Researcher: The target is a GntR family transcriptional regulator from Actinomycetes.

Target sequence: MIVVDSTSPVPPFEQLRAQLARQIQDHTLAVGTKLPTIRRLAADLGLAVNTVGRAYRELEEAGLIETRGPAGSFVSAAGGQGRERARRAAAEYATVIASVGIDTGEALRIVQAALTNGTAVSPPSSLSTAHVPDGDPDA

Starting minibinder sequence: SRRRILRRWKKQLAPLFKSKKEKRELKRLFRRFRKSGSLKEVFRYIPEFLRKNAGGRKFRVVPIQ

Structure prediction before any mutation:
């Protein structure tokens, strides 16, 4: 199910893209599910064809869907495994953490920092700020 | 399964509605079909629910199946 709010500050293509991506990753849309044509979905949502086309292109670039020529677009087998890949990576991380003797609390802080750094909205210009702030004159 | 899909639809809609009244109406909508009714039948009521609870918003809803 796709729900688009035309009065939202979030662009319609991003609302569409995010909802499809989430449903593919959580298996609400099964691998091999055929998506509506761009033209049909645009008509049903009251969106421009280019708006829906952008969402489909971004999903394909992310590996979540694949286009099979005139047969249409389908949920990709690679895209439907995002949660399983994340689980496997977490298990590998836990093995490394145990081998070096880092406790669970620190392991969680390391992961949180990595996720924040990878998903931060503002670029970290703080390297410049960290080197420039009013220095301790006693240093 | 139908119960899993209904739960996911309810979870998808819940963030759109913050008032206690809207949350009660949402729960009532999905409770009606918990034991019976097809997914297609449930989906016919979702657009009406969204219109009643839009609060000045404009929703468009499409099934993906």
């Amino acid at each position: 199910m796709i729900v688009v709010d035309s009065t939202s500050p979030v662009p319609p293509f991003e609302q569409l893209r995010a909802q499809l991506a989430r449903q593919i990753q959580d298996h609400t849309l099964a691998v091999g599910t055929k998506l509506p044509t761009i033209r049909r979905l645009a008509a049903d949502l009251g969106l421009a064809v280019n708006t829906v086309g952008r969402a489909y292109r971004e999903l394909e670039e992310a590996g979540l869907i694949e286009t099979r020529g005139p047969a249409g677009s389908f949920v990709s087998a690679a895209g439907g495994q995002g949660r399983e890949r994340a689980r496997r990576a977490a298990a590998e991380y836990a093995t490394v953490i145990a081998s070096v003797g880092i406790d669970t609390g620190e392991a969680l802080r390391i992961v949180q920092a990595a996720l924040t750094n990878g998903t931060a909205v503002s670029p970290p210009s703080s390297l410049s700020t960290a080197h420039v702030p009013d220095g301790d004159p006693d240093a | 399964s139908r119960r899993r899909i209904l739960r996911r639809w309810k979870k998808q809609l819940a963030p759109l509605f913050k008032s206690k009244k809207e949350k009660r109406e949402l729960k009532r909508l999905f409770r009606r079909f918990r034991k019976s009714g097809s997914l297609k039948e449930v989906f016919r009521y979702i657009p009406e629910f969204l219109r009643k609870n839009a609060g000045g918003r404009k929703f468009r809803v499409v099934p993906i199946q």

Modeller: Every structure and outcome here is predicted, and none is measured.

Researcher: Tell me what the binder mutation p.Leu13Tyr does to affinity for the target.

Modeller: It lowers predicted affinity sharply. Leu13, in the binder's first helix, rests against target Met1, whereas the tyrosine variant has no reliable bound pose. The larger, more polar ring probably fits poorly there.

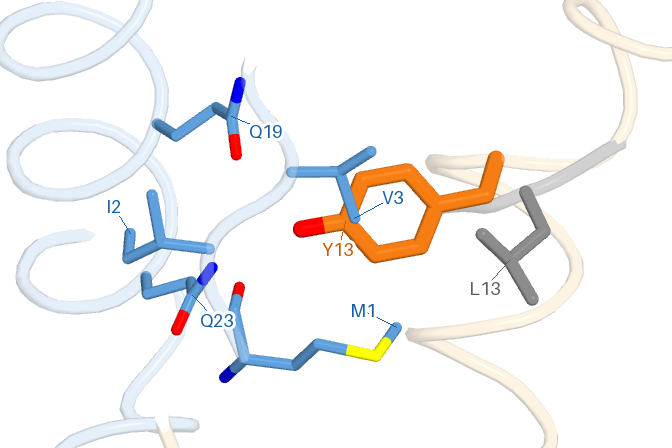
Close-up of p.Leu13Tyr laid onto the earlier pose, with the old side chain gray, the new one orange, and target residues including Met1, Val3 and Gln19 blue. Each close-up shows one of several predicted models, with close polar atoms joined by dashes; the discussion ignores those that don't recur across predictions.

Researcher: How does p.Lys11Glu alter the way the binder recognises the target?

Modeller: Predicted recognition improves, and the mutation joins the parent sequence. Neither residue at this first-helix position keeps a steady contact with the target, so contacts don't explain the benefit of reversing the charge.

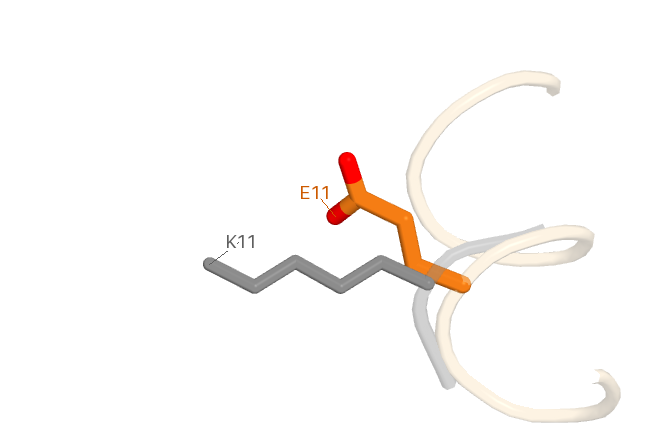
Close-up of p.Lys11Glu, with no target residue near enough to draw.

Researcher: Is p.Arg60Lys a neutral change as far as binding goes?

Modeller: Yes, about neutral in the prediction, so Arg60 stays. Both residues, on the binder's strand, form a backbone hydrogen bond with target Val4 and lie against target Leu45. Lysine also preserves the positive charge.

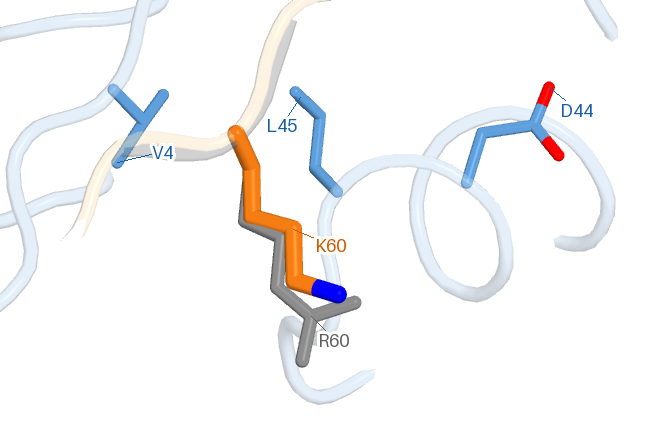
Close-up of p.Arg60Lys with target Val4, Asp44 and Leu45.

Researcher: True or false: with p.Lys58Arg, the binder no longer binds as well as the parent sequence.

Modeller: True, it is predicted to bind far less well. Lysine and arginine at this loop position make the same backbone hydrogen bonds to target Ser6, which leaves the loss unexplained.

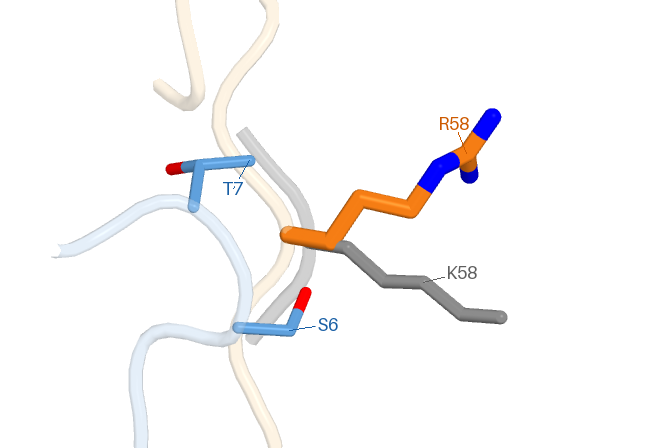
Close-up of p.Lys58Arg with target Ser6 and Thr7.

Researcher: Does p.Arg57His leave affinity intact?

Modeller: No, computed affinity drops steeply. Arg57, in the same binder loop, lies against target Asp5, and with histidine no dependable complex emerges. A long, positive side chain may suit that acidic neighbour better than a short, mostly neutral ring.

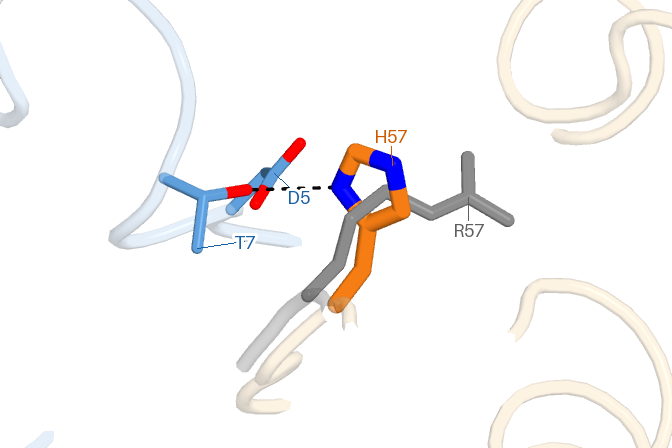
Close-up of p.Arg57His with target Asp5 and Thr7.

Researcher: What does p.Ile64Leu do to affinity?

Modeller: It raises predicted affinity and is carried forward. In the loop after the binder's strand, isoleucine meets a hydrophobic patch of target Ile2, Leu29 and Pro36. Leucine keeps those partners and also reaches target Met1, perhaps because it branches farther from the backbone.

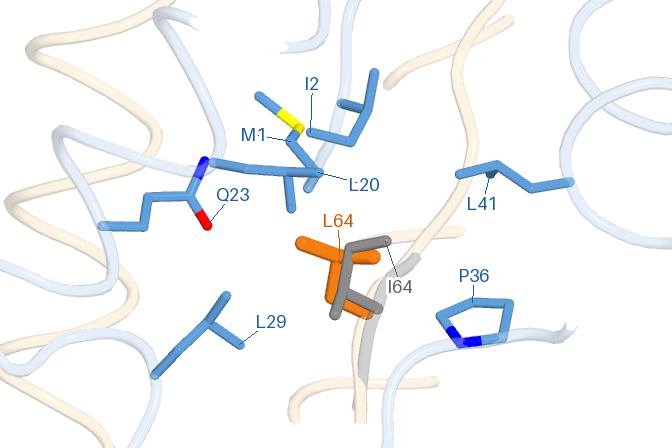
Close-up of p.Ile64Leu with target residues including Met1, Ile2, Leu29 and Pro36.

Researcher: How does p.Pro63Arg alter recognition?

Modeller: Modelled recognition improves, and Arg63 enters the parent sequence. The binder's loop proline only grazes target Met1, and arginine has no lasting target contact. Removing proline may free the backbone, but the contacts themselves offer no explanation.

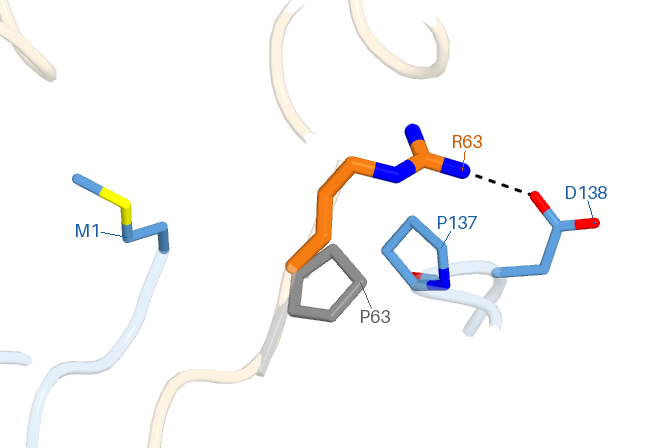
Close-up of p.Pro63Arg, the old binder laid onto the new pose, with target Met1, Pro137 and Asp138.

Researcher: Is p.Arg8His neutral for binding?

Modeller: No, it is predicted to be strongly detrimental. Arg8, in the binder's first helix, forms a salt bridge with target Asp26 and a hydrogen bond to target Thr28. Histidine hydrogen-bonds to that aspartate and leans on target Arg22, Gln23 and Thr28, and the pose shifts. Binder Gln12 and Leu50 gain packing against target Gln19 and Val3 respectively, but binder Gln12 and Leu13 lose target Met1. That displacement may be the real cost.

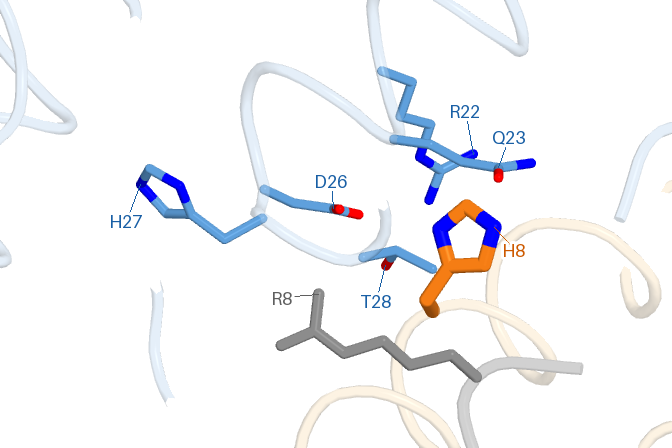
Close-up of p.Arg8His with target Arg22, Gln23, Asp26, His27 and Thr28.

Researcher: True or false: p.Arg60Lys, made on the current parent sequence, weakens binding.

Modeller: False; it is expected to bind about as well, and arginine stays. Once again, the strand's backbone bond to target Val4 and its contact with target Leu45 survive the swap.

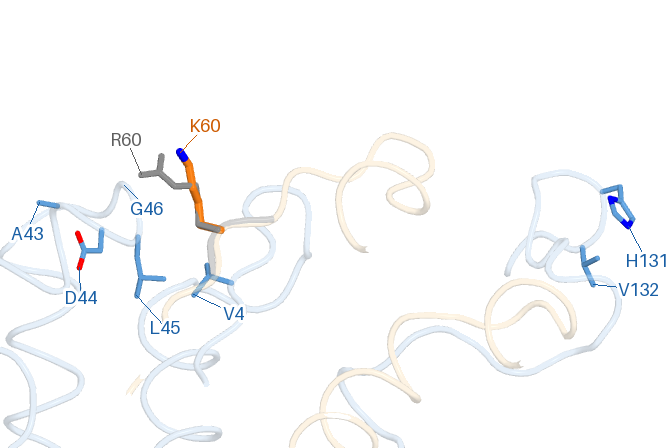
Close-up of p.Arg60Lys with target residues including Val4, Asp44 and Leu45.

Researcher: Does p.Leu16Glu/p.Phe59His leave affinity intact?

Modeller: No, predicted affinity falls a long way. Binder Leu16, in the first helix, brushes target Val3, while Phe59 on the binder's strand covers target Val3 and Asp5. The variant cannot be placed with confidence. Added polarity around that valine is a plausible cause, but this trial cannot separate the mutations.

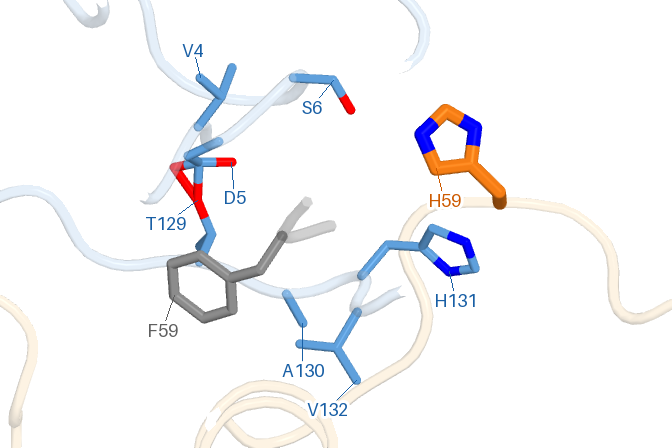
Close-up of p.Phe59His laid onto the earlier pose, with target residues including Val4, Asp5 and Ser6.

Researcher: Tell me what p.Arg60Val does to affinity.

Modeller: It leaves computed affinity about unchanged and isn't adopted. Valine keeps the backbone bond to target Val4 and the contact with target Leu45, although binder Val62 loses touch with target Leu41. This strand position apparently doesn't need a positive charge.

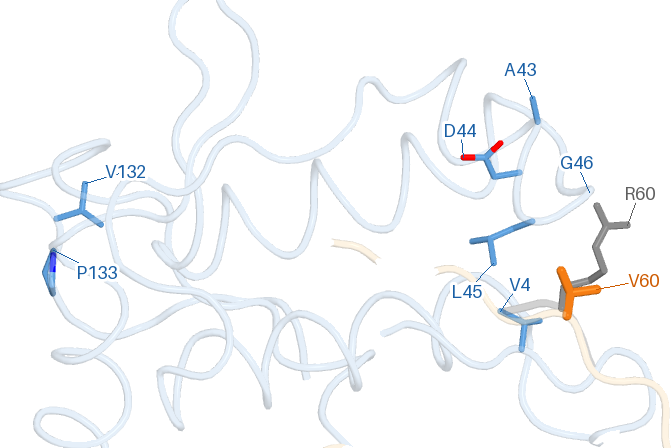
Close-up of p.Arg60Val with target residues including Val4, Asp44 and Leu45.

Researcher: How does p.Phe43Met alter recognition?

Modeller: Predicted recognition worsens. From the binder's third helix, both side chains touch target Met1, so no lost partner accounts for it. A broad, rigid ring may support that methionine better than a flexible chain does.

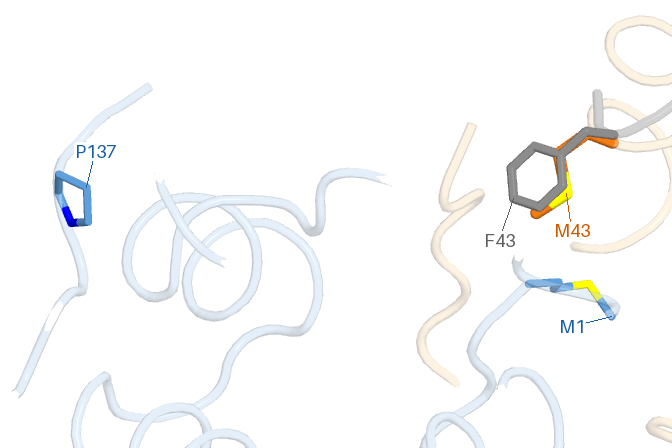
Close-up of p.Phe43Met with target Met1 and Pro137.

Researcher: Is p.Val61Phe a neutral change?

Modeller: No, it is highly detrimental to modelled binding. Either residue on the binder's strand contacts target Met1 and Val3, and binder Val62 even gains packing against target Ile2. The contacts don't explain the loss, though the bulky ring may strain a space suited to valine.

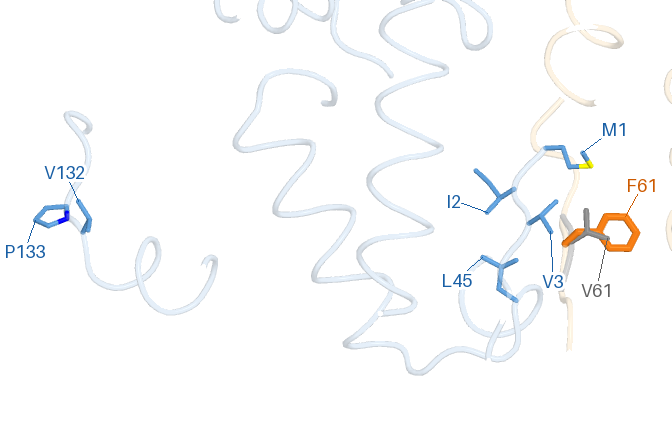
Close-up of p.Val61Phe with target residues including Met1, Ile2 and Val3.

Researcher: True or false: with p.Gln12Arg, the binder no longer binds as well as the parent sequence.

Modeller: True, predicted binding is much weaker. Gln12, in the binder's first helix, nestles against target Met1 and hydrogen-bonds to its backbone and to target Gln19. Arginine yields no trustworthy pose, suggesting that its length or charge is hard to accommodate beside the target's amino terminus.

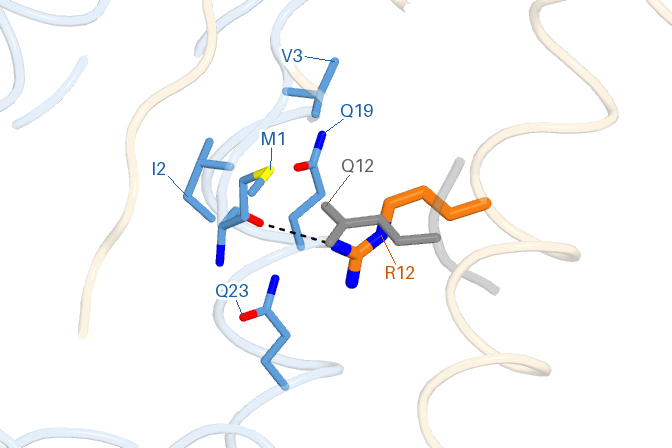
Close-up of p.Gln12Arg with target residues including Met1, Gln19 and Gln23.

Researcher: Does p.Arg8Ser/p.Pro47Lys leave affinity intact?

Modeller: Predicted affinity actually increases, and both mutations join the parent sequence. Binder Ser8 still touches target Thr28 but gives up arginine's hydrogen bond to it and the salt bridge with target Asp26. Binder Val61 also loses target Val3. Position 47, in the binder's third helix, has no steady target contact before or after. Replacing proline might stabilise that helix, but the contacts don't explain the gain, and neither mutation can be credited alone.

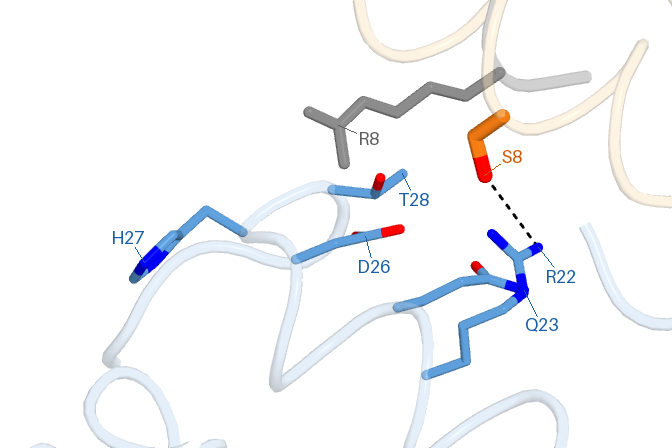
Close-up of p.Arg8Ser with target residues including Asp26, His27 and Thr28.

Researcher: What does p.Gln12Leu do to affinity?

Modeller: It leaves expected affinity about the same, so glutamine stays. Leucine loses the hydrogen bonds but fits against target Met1, Val3 and Gln19. Elsewhere, binder Val61 regains target Val3, binder Lys58 adds a backbone hydrogen bond to target Ser6, and binder Glu11 comes near the like-charged target Asp26. Hydrophobic packing seems able to compensate for the lost polar bonds.

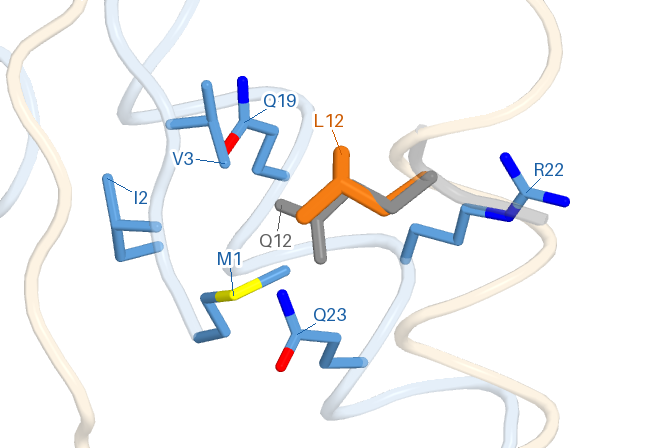
Close-up of p.Gln12Leu with target residues including Met1, Val3 and Gln19.

Researcher: How does p.Arg60Glu alter recognition?

Modeller: Predicted recognition is essentially unchanged, and the parent sequence stands. Despite the reversed charge, the contacts with target Val4 and Leu45 persist. Binder Ser8 and Lys58 gain hydrogen bonds to target Thr28 and Ser6 respectively, while binder Arg4 loses its bond to the backbone of target His27.

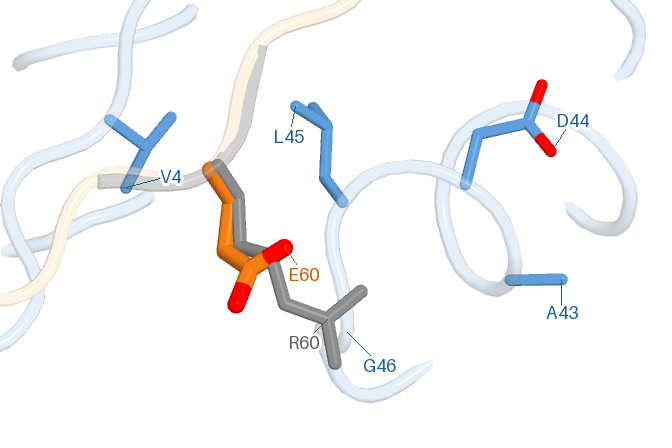
Close-up of p.Arg60Glu with target residues including Val4, Asp44 and Leu45.

Researcher: Is p.Arg60Leu neutral for binding?

Modeller: Yes, roughly neutral as modelled, and it isn't kept. Leucine retains the backbone bond and extends its packing from target Leu45 to target Val4, Ser6 and Leu47. Binder Lys58 gains a hydrogen bond to target Ser6 but leaves target Thr7, binder Val61 regains target Val3, and binder Val62 loses target Leu41. Backbone pairing, shared by every variant here, probably matters more than the side chain.

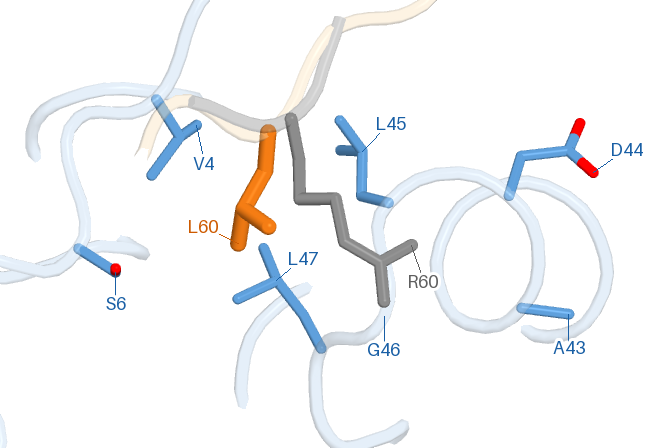
Close-up of p.Arg60Leu with target residues including Val4, Ser6, Leu45 and Leu47.

Researcher: True or false: with p.Leu64Lys, the binder no longer binds as well as the parent sequence.

Modeller: True, it is predicted to bind far less well. Binder Leu64 sits against target Ile2, Leu29 and Pro36, whereas lysine leaves the pose uncertain. Putting a charge on that hydrophobic patch is likely to be costly.

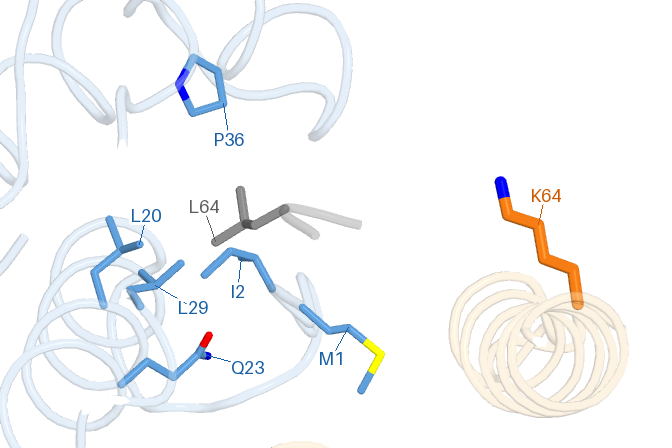
Close-up of p.Leu64Lys laid onto the earlier pose, with target residues including Ile2, Leu29 and Pro36.

Researcher: Which design is best overall?

Modeller: The one carrying p.Arg8Ser/p.Lys11Glu/p.Pro47Lys/p.Pro63Arg/p.Ile64Leu. It is predicted to bind far better than the start, with a confidently modelled interface.

Final sequence: SRRRILRSWKEQLAPLFKSKKEKRELKRLFRRFRKSGSLKEVFRYIKEFLRKNAGGRKFRVVRLQ

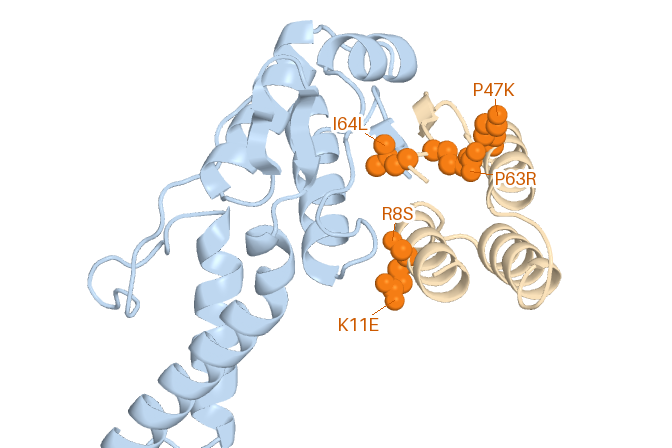
The whole final complex, with the target pale blue, the binder pale orange, and side chains that differ from the start as orange spheres.

Researcher: What does this target want from a binder?

Modeller: The predictions favour backbone pairing with the target's amino-terminal stretch, with binder positions 58, 60 and 62 bonding to target Ser6, Val4 and Ile2. Position 60 accepts positive, negative and hydrophobic side chains, but its neighbours are choosier. Keep binder Arg57, Lys58, a compact Val61 and probably the aromatic Phe59, which is changed only as part of a pair.

They also favour enclosing target Met1 with the binder's hydrophobic Trp9, Leu13, Phe43, Ile46 and Val61, plus glutamine or leucine at position 12. Leucine is the preferred residue at binder position 64, against target Ile2, Leu29 and Pro36. Binder Glu11, Arg63 and the Ser8/Lys47 pair are favoured despite little direct contact.

The predictions argue against bulkier residues at binder positions 13 and 61, arginine at 12, methionine at 43, histidine at 8 or 57, and lysine at 64.